A cysteine, set between a threonine and a proline on a short strand, marks the site that this nanobody approaches. The target is a putative Se/S carrier protein-like domain-containing protein from Paenibacillus, possibly just one domain of it. Every structure and binding outcome here comes from computer prediction, not from measurement.

The target sequence is: MNGTEAEEWLLAFDSTQHALRMEMLMDYLELDIDTCPTPAQITAGCALSIQFQPDDLEAVRTLIRTERIEIRGIFYKQDDQYIQLIESVEE

The starting nanobody is: EVQLVESGGGLVQPGGSLRLSCAASGRTSSIYIMGWFRQAPGKGRELVASITSSDGSTYYPDSVEGRFTISRDNAKRMVYLQMNSLRAEDTAVYYCAALAPVGPNKLVWYWGQGTQVTVSS

In silico complex, binder last:
Amino acid sequence: MNGTEAEEWLLAFDSTQHALRMEMLMDYLELDIDTCPTPAQITAGCALSIQFQPDDLEAVRTLIRTERIEIRGIFYKQDDQYIQLIESVEE
Amino acid sequence: EVQLVESGGGLVQPGGSLRLSCAASGRTSSIYIMGWFRQAPGKGRELVASITSSDGSTYYPDSVEGRFTISRDNAKRMVYLQMNSLRAEDTAVYYCAALAPVGPNKLVWYWGQGTQVTVSS
């Protein structure tokens, strides 16, 4: 049994400007992040994503909401598959 | 790796113009984004223009709206920042930057040494 689950959380963007804004915000808060190309499984374009730590998920969600960051979605990698975190939105 | 060398900074009067140049060398075909950042004394680093390699899309923050223009000459591996209607608050060190791979799944910013722009008021 190996630990391939959930270590690779990914915030994916369609907008380069929102990706850069979020990178700067997360870095300013000293979150442990890596900027990377969005995996082809998620989009066919040359898009940007930010890898972040699972323990920081709530901080990431808060930044997205308060700073009105436009994202494609939050993903995690399991068994070489990227799975989108589905958020329940009433209404 | 990518190396970046800025030029074109200097002293200019308010309302004046400057054109900054950035020569890129190394693995320039792998660059995702070229950009210009600035840092004034006592302030954080601020993105002022970017251009994507994929389709040439540009971005500018409101603070430089309509005054700054980024452009690229792929044949010469040059990126330019045209700065018009300069103001005292544009005084800063301007850095050319490139977002490019350091490994198969990691992008980092490569930075030039910076060029000083001073707008006397």

Residues are numbered sequentially along each chain, not by an antibody scheme. The target's site includes a helical face (T16, Q17, L20, E23, M24), the strand from D34 to P37, and a patch at A47 and L48. Each round makes replacements in the binder and compares the result with the template, the best design so far.

True or false: T52->Y/N105->W is predicted to outperform the starting design. False, it is predicted to underperform. In the template, T52 of CDR2 rests against the target's T16, while N105 of CDR3 only grazes the target's C36, P37 and Q51. With both enlarged, no reliable complex emerges. Crowding is plausible, but neither replacement can be blamed individually.

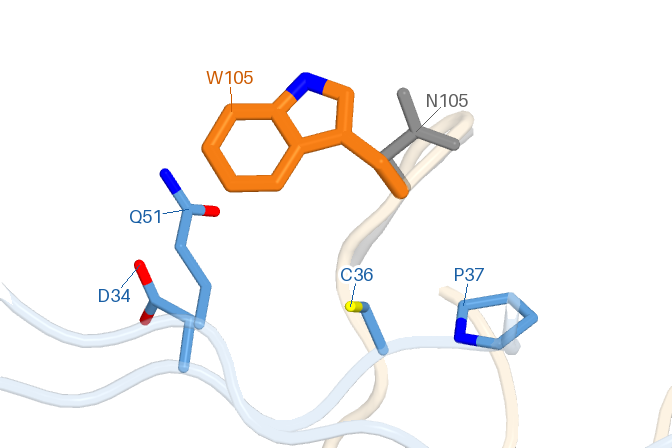
N105->W is shown near the target's D34, C36, P37 and Q51, with the old side chain gray, the new one orange and target residues blue. These views use one predicted model apiece and draw its polar contacts as dashes; only those that persist from model to model count as bonds in the text.

Is L99->F worth synthesizing for tighter binding? No, it is expected to bind worse. The binder's L99, in CDR3, packs against the target's L48, and the phenylalanine variant has no convincing placement. Both side chains are hydrophobic, so the larger, rigid ring may simply fit badly.

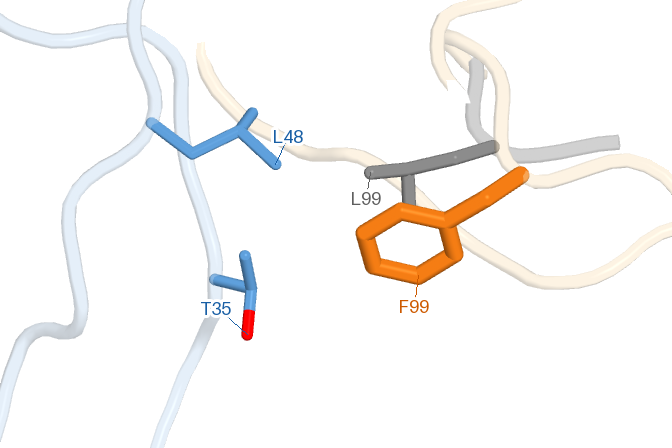
L99->F is shown with the target's T35 and L48.

Is Y32->R bad news for binding? No, the prediction is neither good nor bad, and the template stays. The CDR1 tyrosine only brushes the target's P37 and L48. Arginine makes a hydrogen bond to the backbone of the target's C46, but the binder's T52 loses contact with T16, and the changes may cancel.

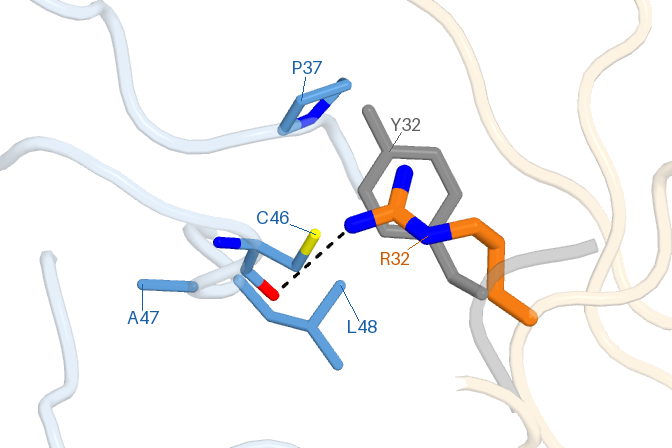
Y32->R is shown with the target's P37, C46, A47 and L48.

If the binder carried W109->K, would its predicted binding get stronger? No, it would weaken. This CDR3 tryptophan lies against the target's L20 and hydrogen bonds to E23. Lysine might seem a natural partner for that glutamate, yet its binding mode is uncertain. It probably cannot replace a broad ring that offers both a hydrophobic face and a hydrogen bond donor.

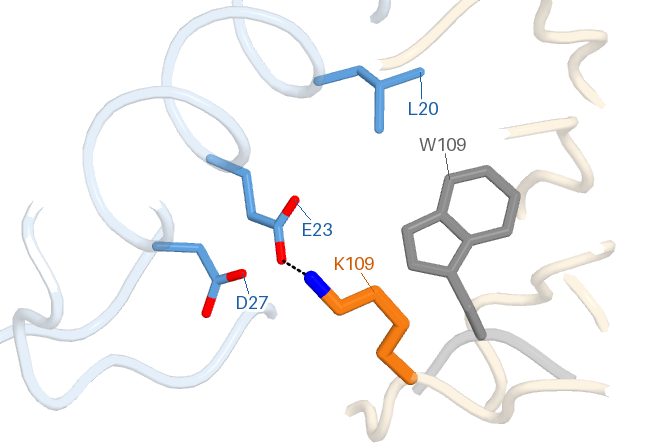
W109->K is shown with the target's L20, E23 and D27.

How does S50->F alter recognition of the target? Predicted recognition improves greatly, and the variant becomes the template. The small CDR2 serine scarcely reaches the target's L20, whereas phenylalanine packs against T16, Q17 and L20. The ring appears to fill a gap over the helix and bury nonpolar surface.

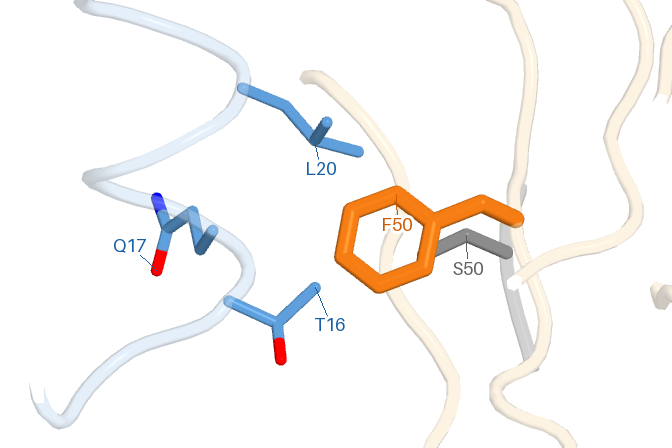
S50->F is shown with the target's T16, Q17 and L20.

True or false: K106->N would beat the template in modelled binding. False, it falls far behind. The binder's K106, in CDR3, lies along the target's D34 and forms a salt bridge with it. Asparagine is shorter and neutral, and no dependable complex is found, which suggests that the charge pair helps anchor the loop.

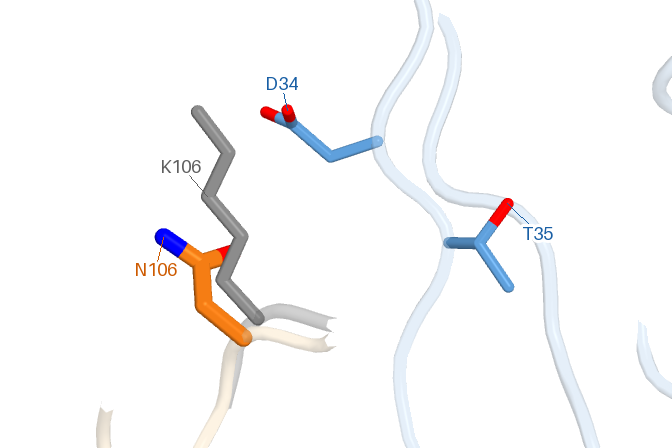
K106->N is shown with the target's D34 and T35.

Would Y32->L be worth making? No, it is predicted to bind far worse. In the current template, the binder's Y32 rests on the target's P37, and with leucine the binder cannot be placed with confidence. Rings stack well on proline, and the arginine tolerated earlier is long with a flat tip, so leucine may lack the reach or shape.

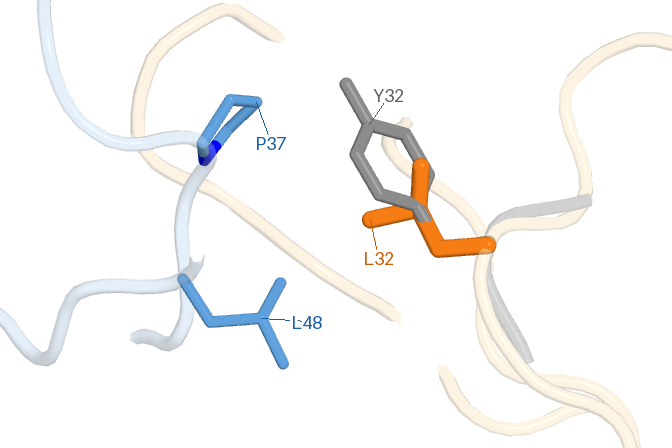
Y32->L, laid onto the earlier design's pose, is shown with the target's P37 and L48.

Does S57->E spell bad news for the binder? No, it is good news for predicted binding, and the replacement joins the template. The CDR2 serine has no lasting contact with the target, and glutamate only skims T16. However, the binder's nearby Y59 gains a hydrogen bond to the target's Q17, so the benefit may be indirect.

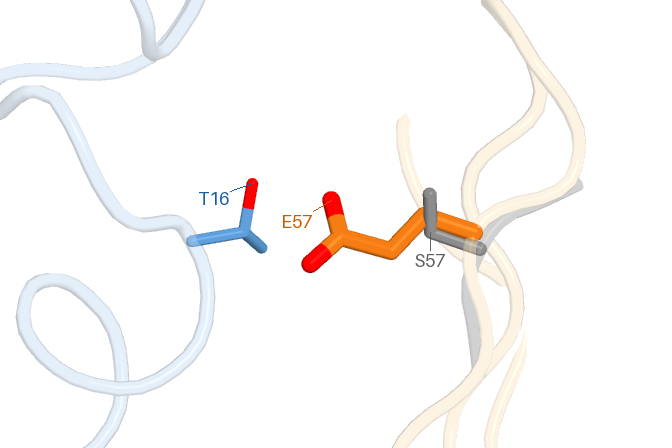
S57->E is shown with the target's T16.

Would binding strengthen with L107->Q? No, it is computed to weaken sharply. The binder's L107, in CDR3, makes a backbone-to-backbone hydrogen bond with the target's T35 and packs against T35, C36 and P37. Glutamine has the same backbone but yields no trustworthy complex, perhaps because its polar amide suits this largely nonpolar surface poorly.

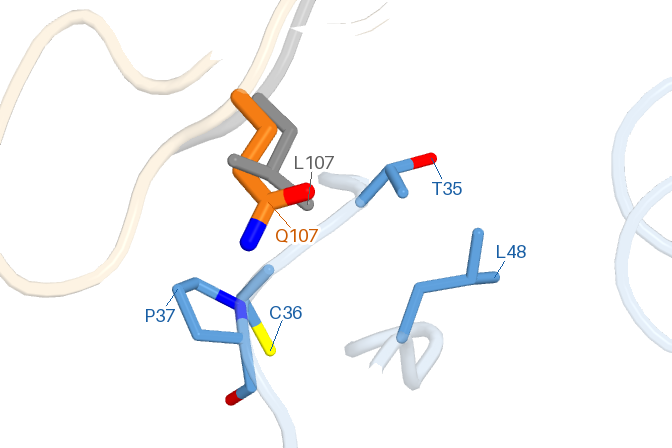
L107->Q, laid onto the earlier design's pose, is shown with the target's T35, C36, P37 and L48.

What does Y32->W/M34->T do to recognition? It improves in the prediction, and both CDR1 replacements are carried forward. Tyrosine covers the target's P37 and A47, and tryptophan extends that coverage to L48. The binder's position 34 makes no steady target contact before or after. Elsewhere, the binder's framework L47 gains contact with the target's M24, and its L107 with L48. The wider ring is a plausible cause, but this round cannot separate the two replacements.

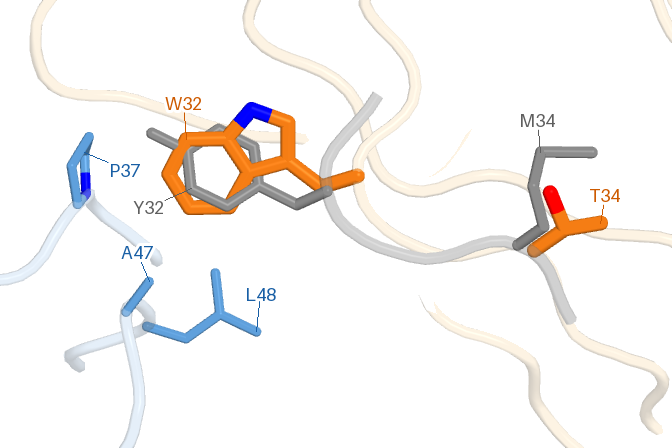
Y32->W/M34->T is shown with the target's P37, A47 and L48.

True or false: Y59->P is expected to outperform the template. False, it is expected to underperform. Proline at this CDR2 position still touches the target's Q17 but cannot make tyrosine's hydrogen bond. The binder's L47 also shifts from the target's M24 to L20, and L107 leaves L48. The missing bond and a more constrained backbone may both contribute.

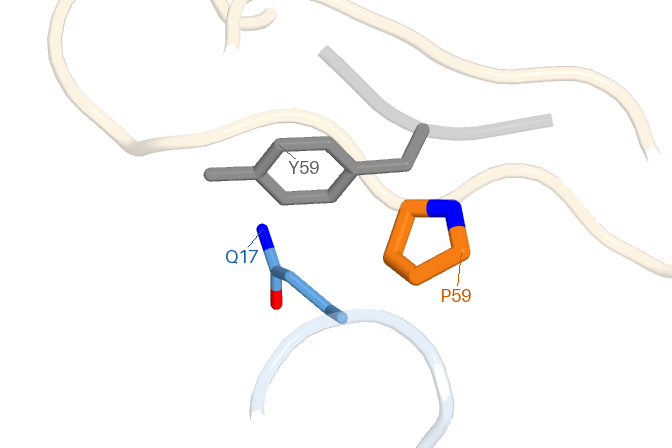
Y59->P is shown with the target's Q17.

Is F50->W/K106->L a candidate for synthesis? No, predicted binding is far worse. Tryptophan meets the same target residues as phenylalanine, T16, Q17 and L20, while leucine touches D34 without a salt bridge. The binder's W32 picks up the target's C46, but Y59 loses its hydrogen bond to Q17, L107 leaves L48, and W109 leaves L20. The lost charge could account for much of this, so tryptophan's own effect remains unknown.

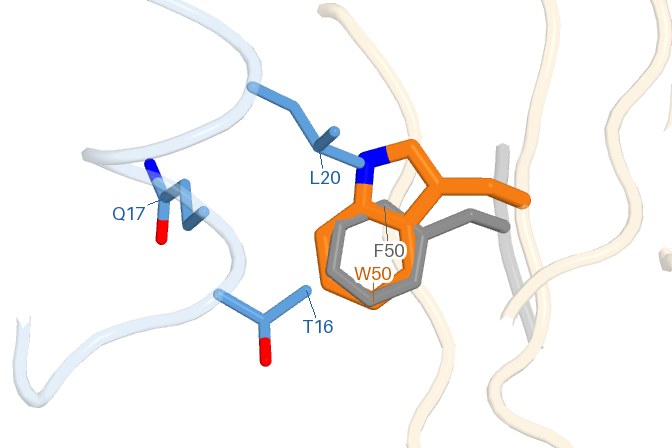
F50->W is shown with the target's T16, Q17 and L20.

Is Y59->F/L107->H bad news for binding? Yes, very bad news in the prediction. Phenylalanine lacks the hydroxyl that tyrosine can offer the target's Q17, and histidine puts a polar ring where leucine meets the target's strand and L48. No settled binding mode results, and either replacement could be responsible.

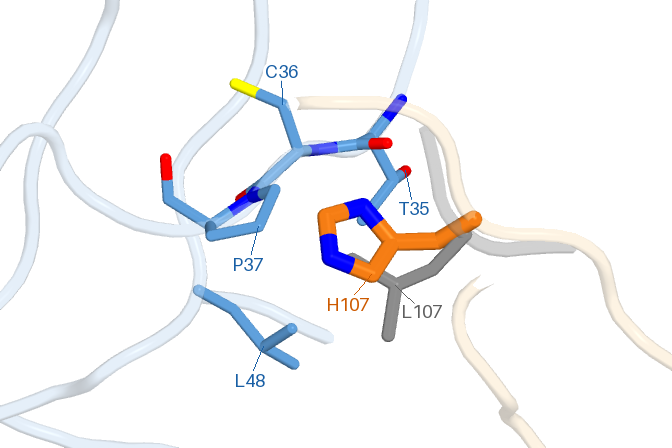
L107->H, laid onto the earlier design's pose, is shown with the target's T35, C36, P37 and L48.

If the binder carried E57->T, would it bind more strongly? No, modelled binding drops steeply. Glutamate's light touch on the target's T16 disappears. The binder's W32 gains the target's C46, while K106 stops packing against D34 and L107 loses L48. Glutamate's lead over both serine and threonine hints that length or charge matters, though the contacts do not explain so large a drop.

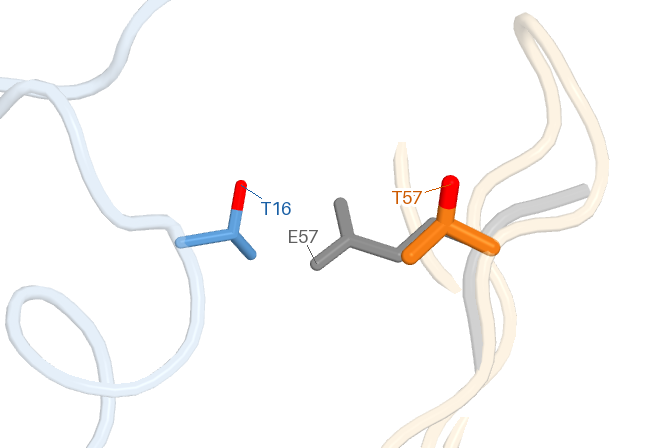
E57->T is shown with the target's T16.

How does K106->T change recognition? Predicted recognition worsens. Threonine gives up both the packing and the salt bridge with the target's D34 and merely grazes T35 and P37, while the binder's L107 slips off L48. The penalty is milder than with asparagine, but it again points to a need for a long, positively charged side chain.

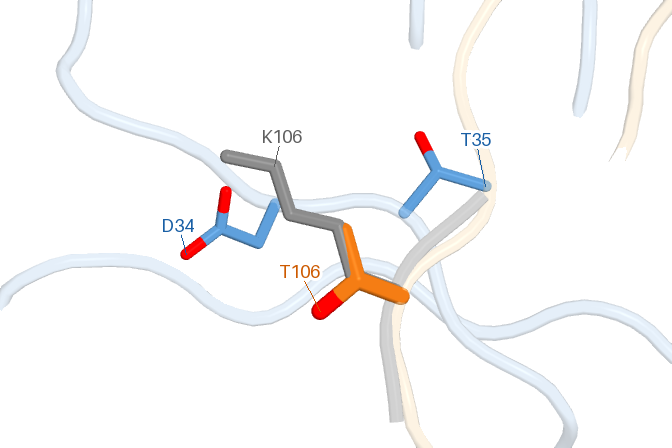
K106->T is shown with the target's D34 and T35.

True or false: F50->S would outdo the template in predicted binding. False, it does far worse. Restoring serine trades the ring's packing on the target's T16, Q17 and L20 for a faint touch on L20. The binder's I33 and L47 pick up T16 and L20 respectively, while W32 exchanges the target's A47 for C46 and L107 loses L48. The neighbors apparently cannot make up for the missing ring.

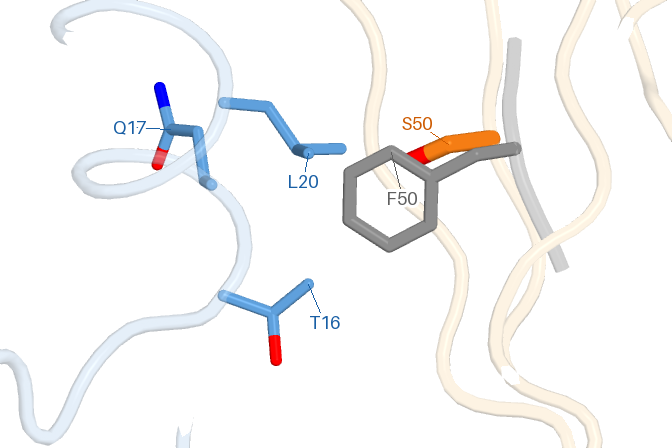
F50->S is shown with the target's T16, Q17 and L20.

Is L107->Y worth synthesizing? No, it is expected to bind far worse. Leucine nestles against the target's T35, C36, P37 and L48, whereas the tyrosine variant finds no credible placement. Its bulk may prevent the close approach that the backbone hydrogen bond to T35 requires.

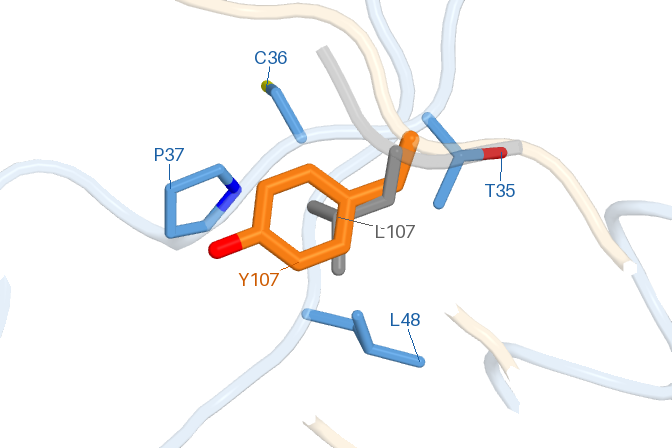
L107->Y is shown with the target's T35, C36, P37 and L48.

Would L107->V be bad news for the binder? Yes, predicted binding suffers badly. Valine keeps the backbone hydrogen bond to the target's T35 and the packing along T35, C36 and P37, but falls short of L48. The binder's K106 loses its packing and salt bridge with D34, and Y59 loses its hydrogen bond to Q17. Being hydrophobic seems insufficient here, and leucine's length and branching probably help seat the whole loop.

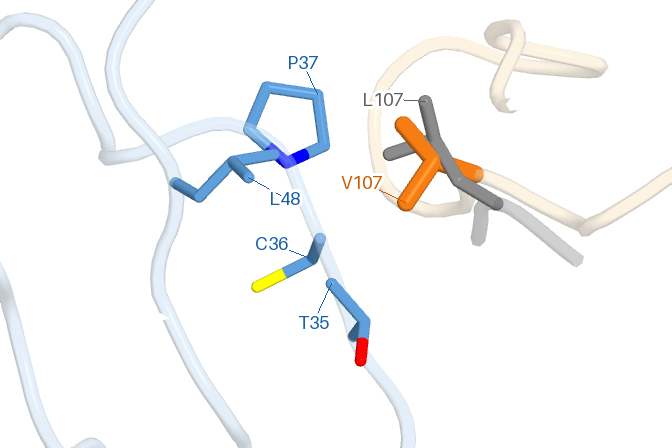
L107->V is shown with the target's T35, C36, P37 and L48.

The best design overall carries Y32->W/M34->T/S50->F/S57->E. It is predicted to bind far better than the starting nanobody, with a confidently modelled interface.

Its sequence is: EVQLVESGGGLVQPGGSLRLSCAASGRTSSIWITGWFRQAPGKGRELVAFITSSDGETYYPDSVEGRFTISRDNAKRMVYLQMNSLRAEDTAVYYCAALAPVGPNKLVWYWGQGTQVTVSS

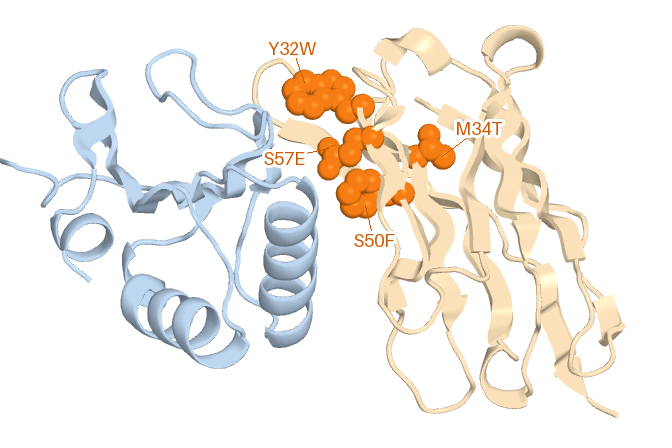
The whole final complex is shown with the target pale blue, the binder pale orange and the side chains that differ from the start as orange spheres.

Against the target's helix, the predictions favor aromatic side chains on the binder: F50 over T16, Q17 and L20, Y59 hydrogen bonding to Q17, and W109 covering L20 while bonding to E23. The binder's I33 adds packing on L20, and its framework F37 and L47 meet M24. Glutamate is preferred at the binder's position 57, despite little direct contact.

Along the target's strand, they favor the binder's K106 for its salt bridge with D34, and L107 for its close nonpolar fit beside the backbone bond to T35. Over the target's P37, A47 and L48, they favor the binder's W32, tested only together with T34, with L99 also resting on L48.

The binder changes they disfavor are a neutral residue at 106, a polar, bulkier or shorter one at 107, serine at 50, leucine at 32, threonine at 57, proline at 59, phenylalanine at 99, lysine at 109, and large rings at 52 and 105 together.